Changing a helical minibinder against a streptococcal UPF0342 protein

The target is the UPF0342 protein NCTC8184_01019 from Streptococcus: MANVYDLANELERAVRALPEYQAVLTAKAAIENDADAQVLWQDFLATQSKVQEMMQSGQMPSQEEQDEMSKLGEKIESNDLLKVYFDQQQRLSVYMSDIEKIVFAPMQDLM

The starting binder has 68 residues: STFRELFLEGMRQARELQRRFAREVARAARKGGSPEAREEIRRAAERTRFGLQQIAQNELLDYLRSRR

Predicted structure:
Amino acid sequence: MANVYDLANELERAVRALPEYQAVLTAKAAIENDADAQVLWQDFLATQSKVQEMMQSGQMPSQEEQDEMSKLGEKIESNDLLKVYFDQQQRLSVYMSDIEKIVFAPMQDLM
Amino acid sequence: STFRELFLEGMRQARELQRRFAREVARAARKGGSPEAREEIRRAAERTRFGLQQIAQNELLDYLRSRR
């Protein structure tokens, strides 16, 4: 019988092989190869980092920061490559959520 | 209320994750400065960093999606 860690490593490999995972990788590569999409992608990453810092410090975004996030969202919605990325990311997220429920079901029995 | 509520929930989750990390560090510190204790802290820090990144990503994506 494979130990729990061997099974976890097999799961990681299976996730990487999912068509849903491969679709996200393909969408990410397309963004990296398009100059306009790459600029928006870097703006998204920078915004994600700011959100992370605000959450850790207990700060709410100012109205100006919220307006900037809204403008970023509009730019993303107007860029086909980023739209594809976020659509594919959402699909993968649903799949990963299902896996998480299976893996953590034993923990629910201990509550 | 929707944007504010989403962000407040993300902050609550981040605080809980940071408190868990602090408890893990305190537990490891009671074992002294052994190599095993330092590795335990390193793994806890990595899990915490990854978790905070995931929370921030989810909150930002939820915000961008909720604008429709």
């Amino acid at each position: 019988m494979a130990n729990v860690y061997d099974l976890a490593n097999e799961l990681e490999r299976a996730v990487r092989a999912l068509p849903e995972y491969q679709a996200v990788l393909t969408a990410k590569a397309a963004i990296e190869n398009d100059a306009d999409a790459q600029v928006l992608w870097q703006d998204f990453l920078a915004t994600q980092s700011k959100v992370q810092e605000m959450m850790q410090s207990g700060q709410m975004p100012s109205q100006e920061e919220q307006d900037e996030m809204s403008k970023l969202g509009e730019k993303i919605e107007s860029n086909d490559l980023l739209k594809v990325y976020f659509d594919q990311q959402q699909r993968l997220s649903v799949y990963m959520s299902d896996i998480e429920k299976i893996v953590f079901a034993p923990m629910q029995d201990l509550m | 209320s929707t944007f504010r509520e989403l962000f407040l929930e993300g902050m609550r989750q981040a605080r809980e994750l940071q408190r868990r990390f602090a408890r893990e560090v305190a537990r490891a510190a009671r074992k002294g400065g052994s190599p095993e204790a330092r590795e335990e802290i390193r793994r806890a820090a990595e899990r915490t960093r990854f978790g905070l990144q995931q929370i921030a990503q989810n909150e930002l994506l939820d915000y961008l999606r909720s604008r429709r």

The site is mostly helical. One stretch of the target runs from Phe44 to Gln56, a loop carries Gly58 to Pro61, and a second helical stretch runs from Gln66 to Glu77, with Phe86, Gln89 and Gln90 farther along the chain. Every structure and binding effect described here is a computed prediction, not a measurement. Each round makes one change to the current lead, the best design so far, and is judged against it.

1. Suppose p.Arg49Glu is introduced into the binder's second helix. What happens to binding? It is predicted to improve. The starting design has no reliable placement on the target, whereas the variant settles into one, with Glu49 hydrogen bonding to target Gln52. A carboxylate can accept a hydrogen bond from a glutamine amide, which may help position the helix, though the charge reversal could also matter. This variant becomes the current lead.

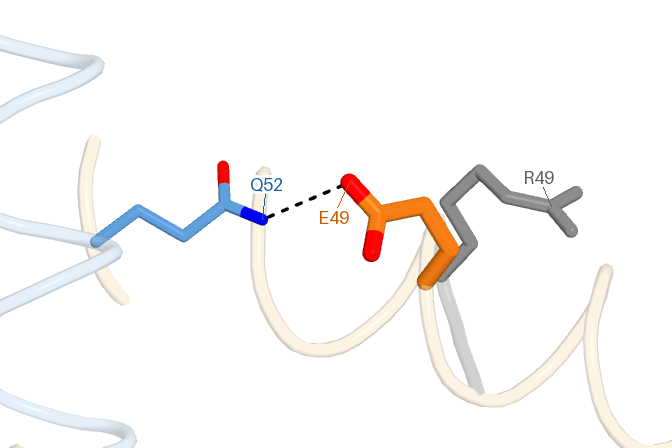
The change p.Arg49Glu is shown with the old side chain in gray, the new one in orange and target Gln52 in blue. Only one of the repeated predictions is pictured each time, with dashes for its possible hydrogen bonds; some don't hold up in repeat predictions, and the text doesn't count them.

2. Say we put p.Arg4Pro into the first helix. Gain, loss, or no real change in binding? A predicted loss. Arg4 rests against Met60 in the target's loop, but with proline the binder can no longer be placed with confidence. Proline lacks both arginine's reach and a backbone NH, so it may give up that contact and disturb the start of the helix. Arg4 stays.

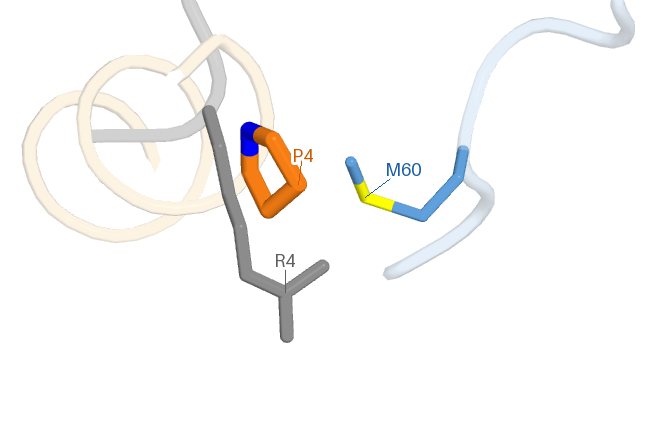
The change p.Arg4Pro is shown beside target Met60.

3. With p.Glu59Phe in the second helix, does the binder hold the target more firmly? Yes, far more firmly, by prediction. Glu59 lies against target Met55, while Phe59 reaches both Met55 and Val51. Binder Leu60 also gains contact with Val51, although binder Phe7 loses it and binder Tyr63 leaves target Met69. The likely reason for the large gain is that an aromatic ring suits this nonpolar patch much better than a charged group, which is costly to shield from water. The change is carried forward.

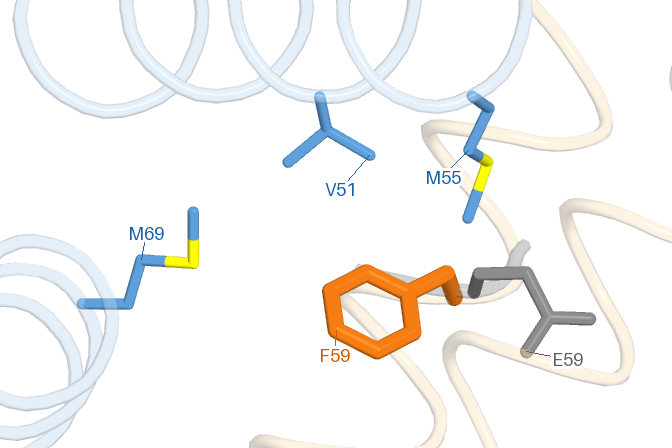
The change p.Glu59Phe is shown with target Val51, Met55 and Met69.

4. Does p.Leu64Trp, late in the second helix, leave less affinity than the current lead has? No, it is predicted to give more. Leu64 only grazes target Phe44, Met69, Gly73 and Ile76. Trp64 nestles against Phe44, Leu72, Gly73 and Ile76 and hydrogen bonds to the backbone of Met69. The larger indole probably fills space beside the glycine while supplying an NH donor. Elsewhere, binder Gln57 moves its packing from target Gln48 to Phe44, binder Leu60 meets target Met69, and binder Arg68 forms a salt bridge with target Glu77, while binder Ala14 eases off target Met55. Trp64 joins the current lead.

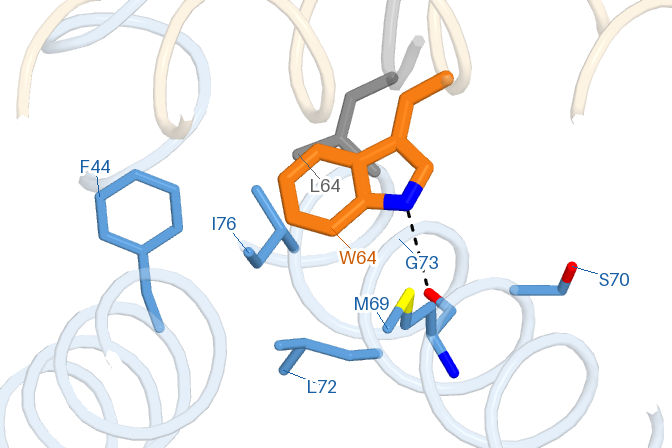
The change p.Leu64Trp is shown with target Phe44, Met69, Ser70, Leu72, Gly73 and Ile76.

5. If p.Phe7Tyr is made in the first helix, does binding suffer? No, it is expected to hold steady. Phe7 contacts target Met54, Met55, Met60 and Pro61. Tyr7 trades Met54 for Gln59 and hydrogen bonds to the target backbone at Met55 and Gln59, while binder Gln18 meets target Gln56. The new bonds may only repay the cost of taking the hydroxyl out of water. Phe7 stays.

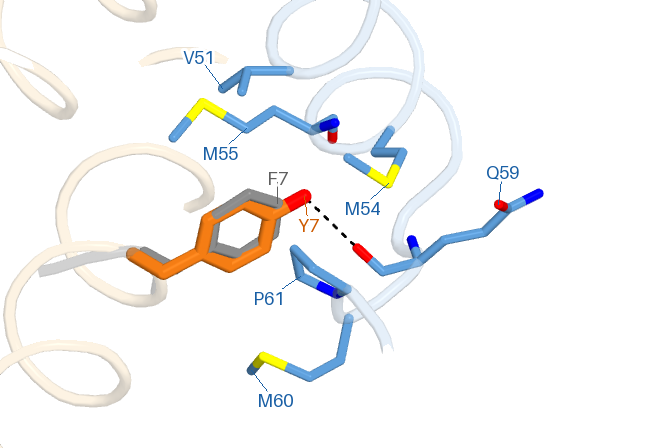
The change p.Phe7Tyr is shown with target Val51, Met54, Met55, Gln59, Met60 and Pro61.

6. How does p.Ala14Val, in the first helix, look for binding? Unremarkable, with predicted binding about the same. Ala14 just brushes target Met55, whereas valine sits against Met55 and Gln56. Binder Arg67 loses its hydrogen bond to target Ser70. That loss, or valine's poorer fit to a helix, may offset the added packing. Ala14 remains.

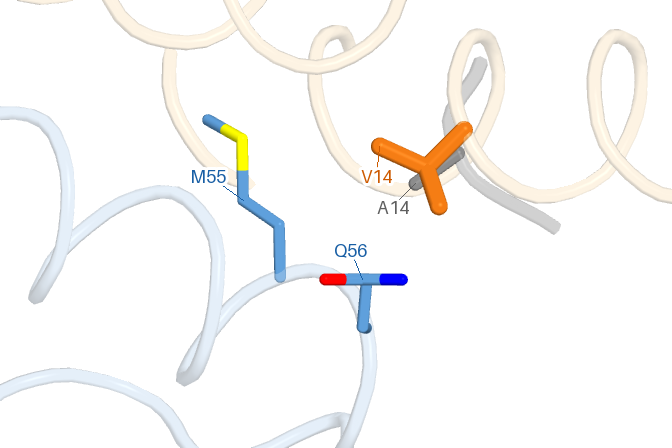
The change p.Ala14Val is shown with target Met55 and Gln56.

7. Suppose the first helix takes p.Met11Gln. What happens to binding? The prediction is for little change at all. Met11 touches target Met55 and Gly58, and glutamine keeps only Met55. Binder Ala56 picks up target Gln48, while binder Arg67 drops its bond to target Ser70. Glutamine's similar length may preserve the contact that matters. Met11 is kept.

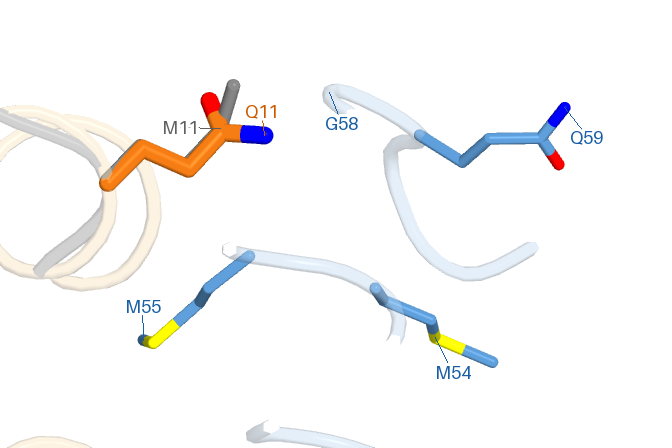
The change p.Met11Gln is shown with target Met54, Met55, Gly58 and Gln59.

8. Say we build p.Glu49Pro into the second helix. Gain, loss, or no real change? A loss in modelled binding. The hydrogen bond to target Gln52 disappears, and proline finds no lasting contact. The salt bridge from binder Arg68 to target Glu77 also goes, and new hydrogen bonds from binder Gln53 and Gln57 to target Gln48 do not make up the difference. Proline probably strains the helix as well as removing an acceptor. Glu49 stays.

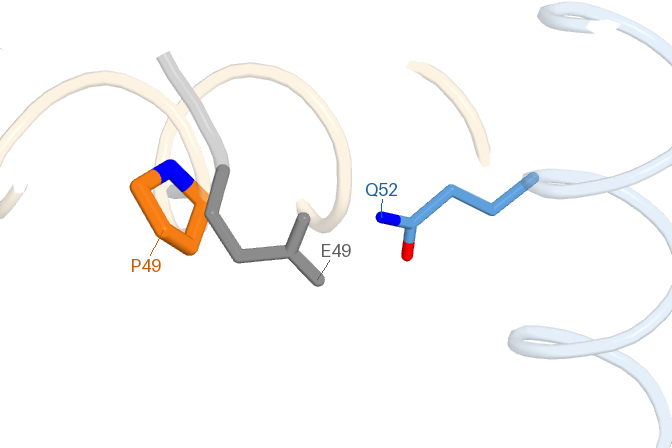
The change p.Glu49Pro is shown beside target Gln52.

9. With p.Gln53Leu in the second helix, does the binder hold on more firmly? No, about as firmly as before, by prediction. Gln53 skims target Gln48 and Gln52. Leucine lies against both and hydrogen bonds to Gln48 through its own backbone, and binder Ala56 also reaches Gln48. Covering these polar residues with a nonpolar side chain apparently earns little. The current lead stands.

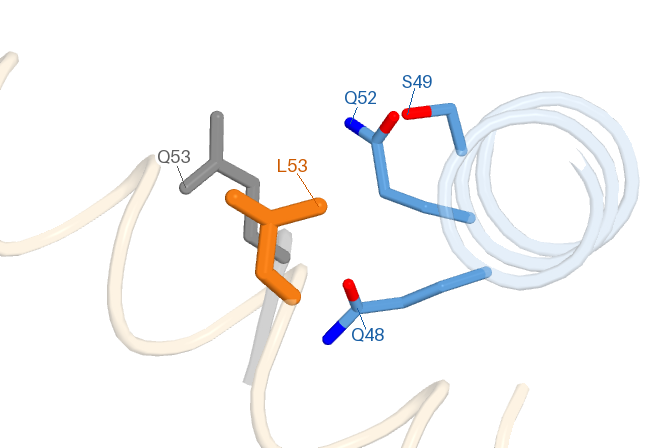
The change p.Gln53Leu is shown with target Gln48, Ser49 and Gln52.

10. Does the second-helix variant p.Leu52Arg retain less affinity than the current lead? No, its computed affinity is about the same. Both side chains lean on target Gln52 and Gln56. Arginine's hydrocarbon stem can plausibly stand in for leucine while its charge stays in water. Leu52 remains.

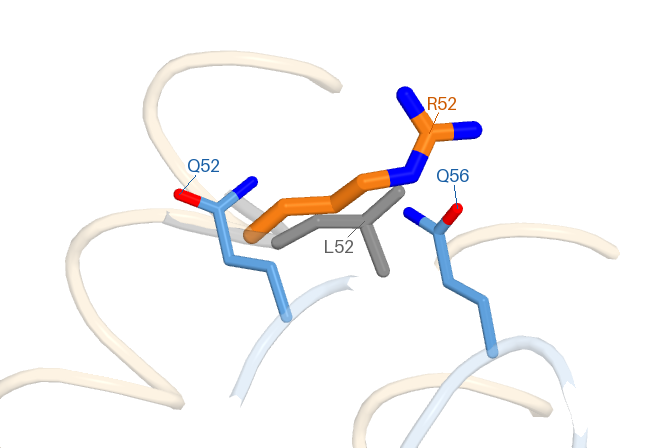
The change p.Leu52Arg is shown with target Gln52 and Gln56.

11. If p.Glu49Asp is made, does binding suffer? No, it is predicted to hold steady. Aspartate is one carbon shorter but keeps the hydrogen bond to target Gln52. Taken with arginine and proline here, this suggests that an acidic acceptor matters more than its exact reach. The current lead keeps Glu49.

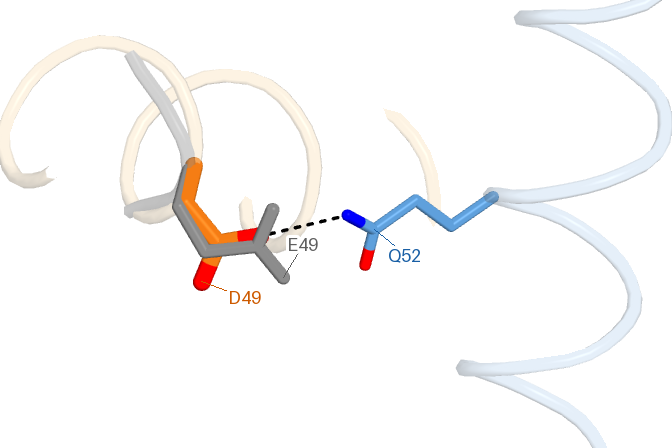
The change p.Glu49Asp is shown beside target Gln52.

12. How does p.Ala56Thr, in the second helix, look for binding? Essentially unchanged in the prediction. Ala56 fits against target Val51 and Gln52, and threonine adds Gln48. Binder Phe7, Gln53 and Gln57 gain contacts with target Gln59, Gln48 and Phe86 respectively, but binder Leu60 loses target Val51. The extra bulk seems to redistribute packing without improving it. Ala56 stays.

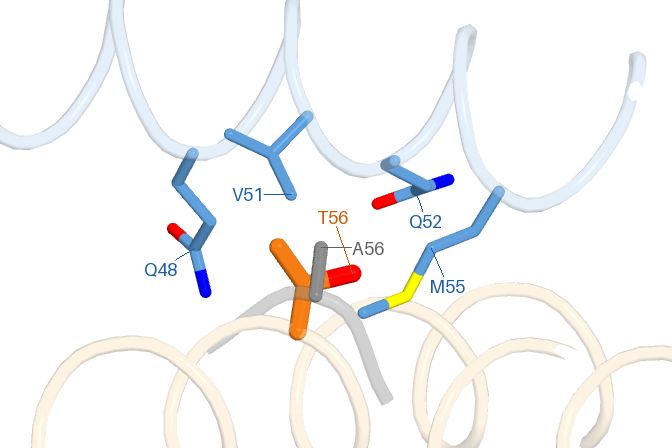
The change p.Ala56Thr is shown with target Gln48, Val51, Gln52 and Met55.

13. Suppose p.Arg67Lys is introduced at the end of the second helix. What happens to binding? Little change is expected. Arg67 hydrogen bonds to target Ser70 and forms a salt bridge with target Glu74. Lysine bonds to and rests against Ser70 but lacks the bridge, which may be too exposed to count for much. Arg67 is kept.

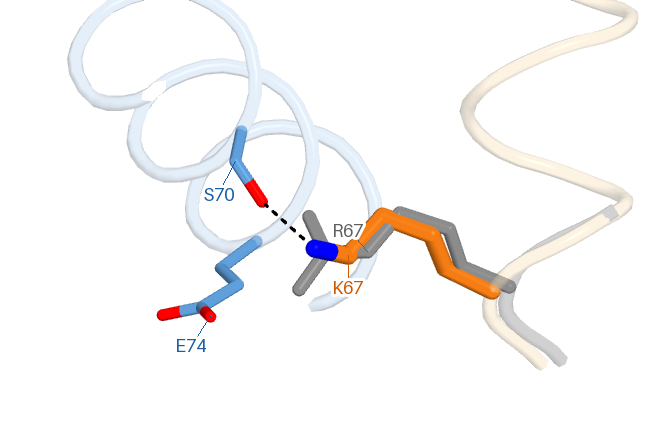
The change p.Arg67Lys is shown with target Ser70 and Glu74.

14. Say we put p.Tyr63Phe into the second helix. Gain, loss, or no real change? No real change in predicted binding. Removing the hydroxyl ends the hydrogen bond to target Ser70, leaving the ring in faint contact with target Gln66 and Ser70. Binder Arg67 loses its Ser70 bond too, so both bonds appear dispensable. Tyr63 remains.

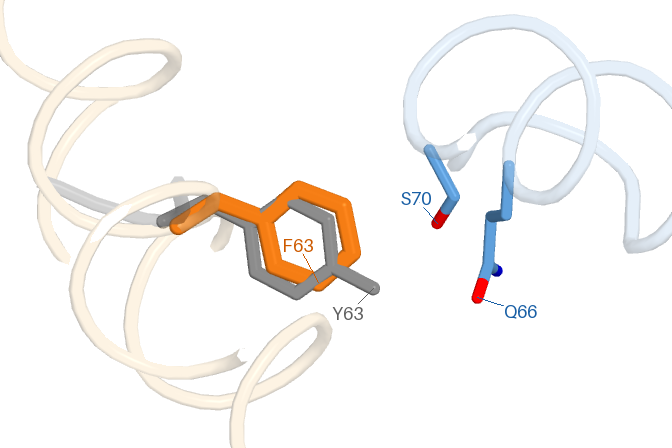
The change p.Tyr63Phe is shown with target Gln66 and Ser70.

15. Given p.Gln53Arg, does the binder grip the target more firmly? No, the modelled grip is much as before. Arginine turns a glancing contact with target Gln48 into packing, and binder Gln57 gains a hydrogen bond to the same residue. With glutamine, leucine and arginine faring alike, position 53 looks tolerant. Gln53 stays.

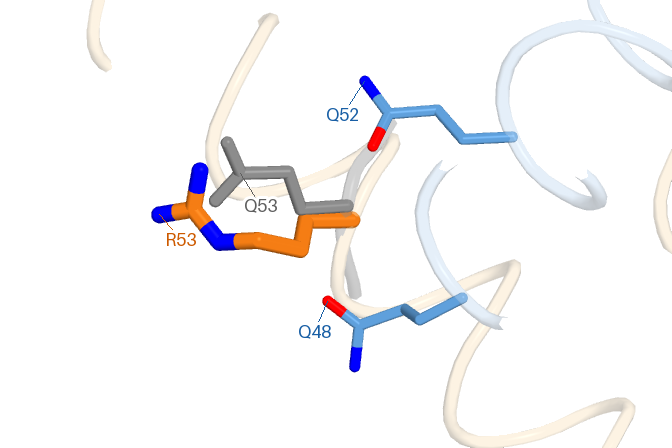
The change p.Gln53Arg is shown with target Gln48 and Gln52.

16. Does p.Arg65Thr, late in the second helix, leave less affinity than the current lead has? No, predicted affinity is about the same. Arg65 hydrogen bonds to target Gln90, while the shorter threonine makes no persistent target contact. Water may readily replace that bond. The change is not kept.

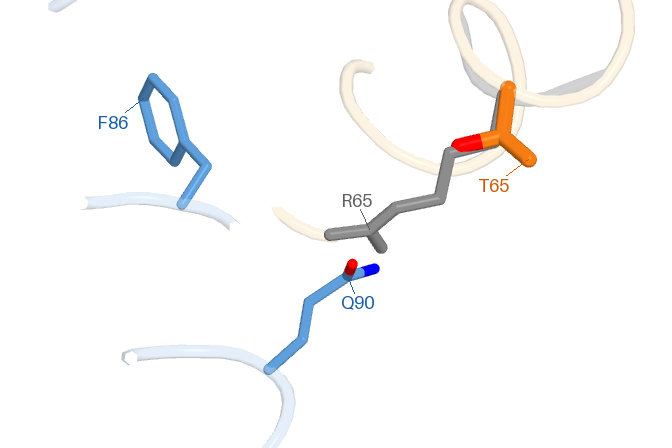
The change p.Arg65Thr is shown with target Phe86 and Gln90.

17. If p.Tyr63His is made, does binding suffer? No, it is computed to hold steady. Histidine's polar ring takes over the hydrogen bond to target Ser70, although binder Arg67 loses its own. Since phenylalanine does as well without the bond, preserving it is probably not the explanation. Tyr63 stays.

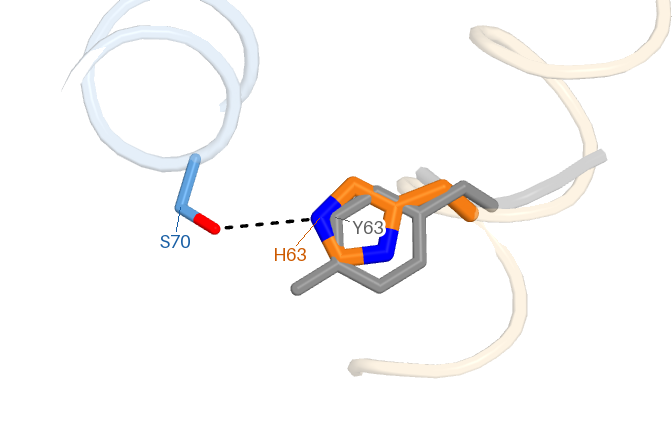
The change p.Tyr63His is shown beside target Ser70.

18. How does p.Arg65Tyr look for binding? Neutral, according to the prediction. Tyrosine gives up the bond to target Gln90 and finds no stable partner, while binder Arg67 shifts its hydrogen bond to the backbone of target Ser70. As with threonine, position 65 seems to contribute little. Arg65 remains.

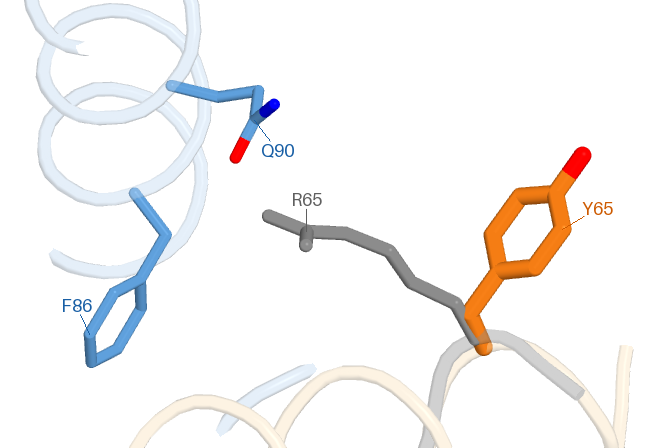
The change p.Arg65Tyr is shown with target Phe86 and Gln90.

19. Suppose p.Arg68His is introduced at the binder's C terminus, just beyond the helix. What happens to binding? Little change is predicted. The salt bridge with target Glu77 fades to a light touch, and binder Arg67 loses its bond to target Ser70. A charge pair at a presumably mobile chain end may be worth little. Arg68 stays.

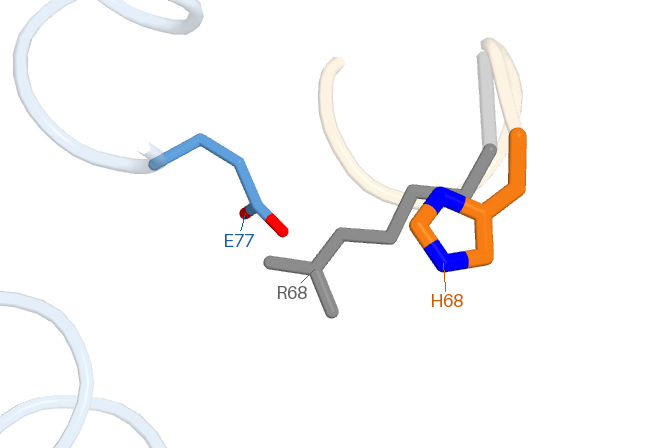
The change p.Arg68His is shown beside target Glu77.

The best design overall is the one from round 4, which carries p.Arg49Glu, p.Glu59Phe and p.Leu64Trp. It has a confidently modelled interface and is predicted to bind far better than the start.

Its sequence is: STFRELFLEGMRQARELQRRFAREVARAARKGGSPEAREEIRRAAERTEFGLQQIAQNFLLDYWRSRR

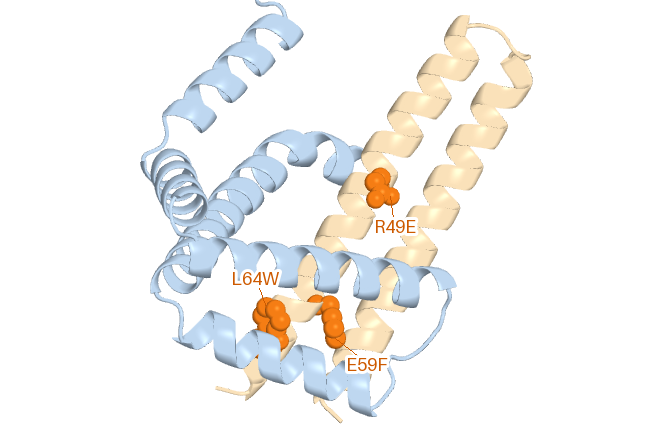
The whole final complex is shown with the target in pale blue, the binder in pale orange and the side chains that differ from the start as orange spheres.

Against this target, the predictions favor large aromatic side chains on the nonpolar patches: binder Phe59 against target Val51 and Met55, and binder Trp64 among target Phe44, Leu72, Gly73 and Ile76, with a hydrogen bond to the backbone of Met69. They also favor an acidic residue, glutamate or aspartate, at binder position 49 facing target Gln52. Binder Leu60 spans target Val51 and Met69, and binder Phe3, Phe7, Leu8 and Met11 cover the region around the target's loop, though Phe3, Leu8 and Leu60 are never varied.

The predictions argue against proline at binder positions 4 and 49, and against going back to arginine at 49, glutamate at 59 or the smaller leucine at 64. They are largely indifferent to the changes tried at binder positions 7, 11, 14, 52, 53, 56, 63, 65, 67 and 68, where added packing or a gained or lost polar bond makes little difference. What they favor is filling the nonpolar patches, keeping an acceptor opposite target Gln52 and leaving both binder helices intact.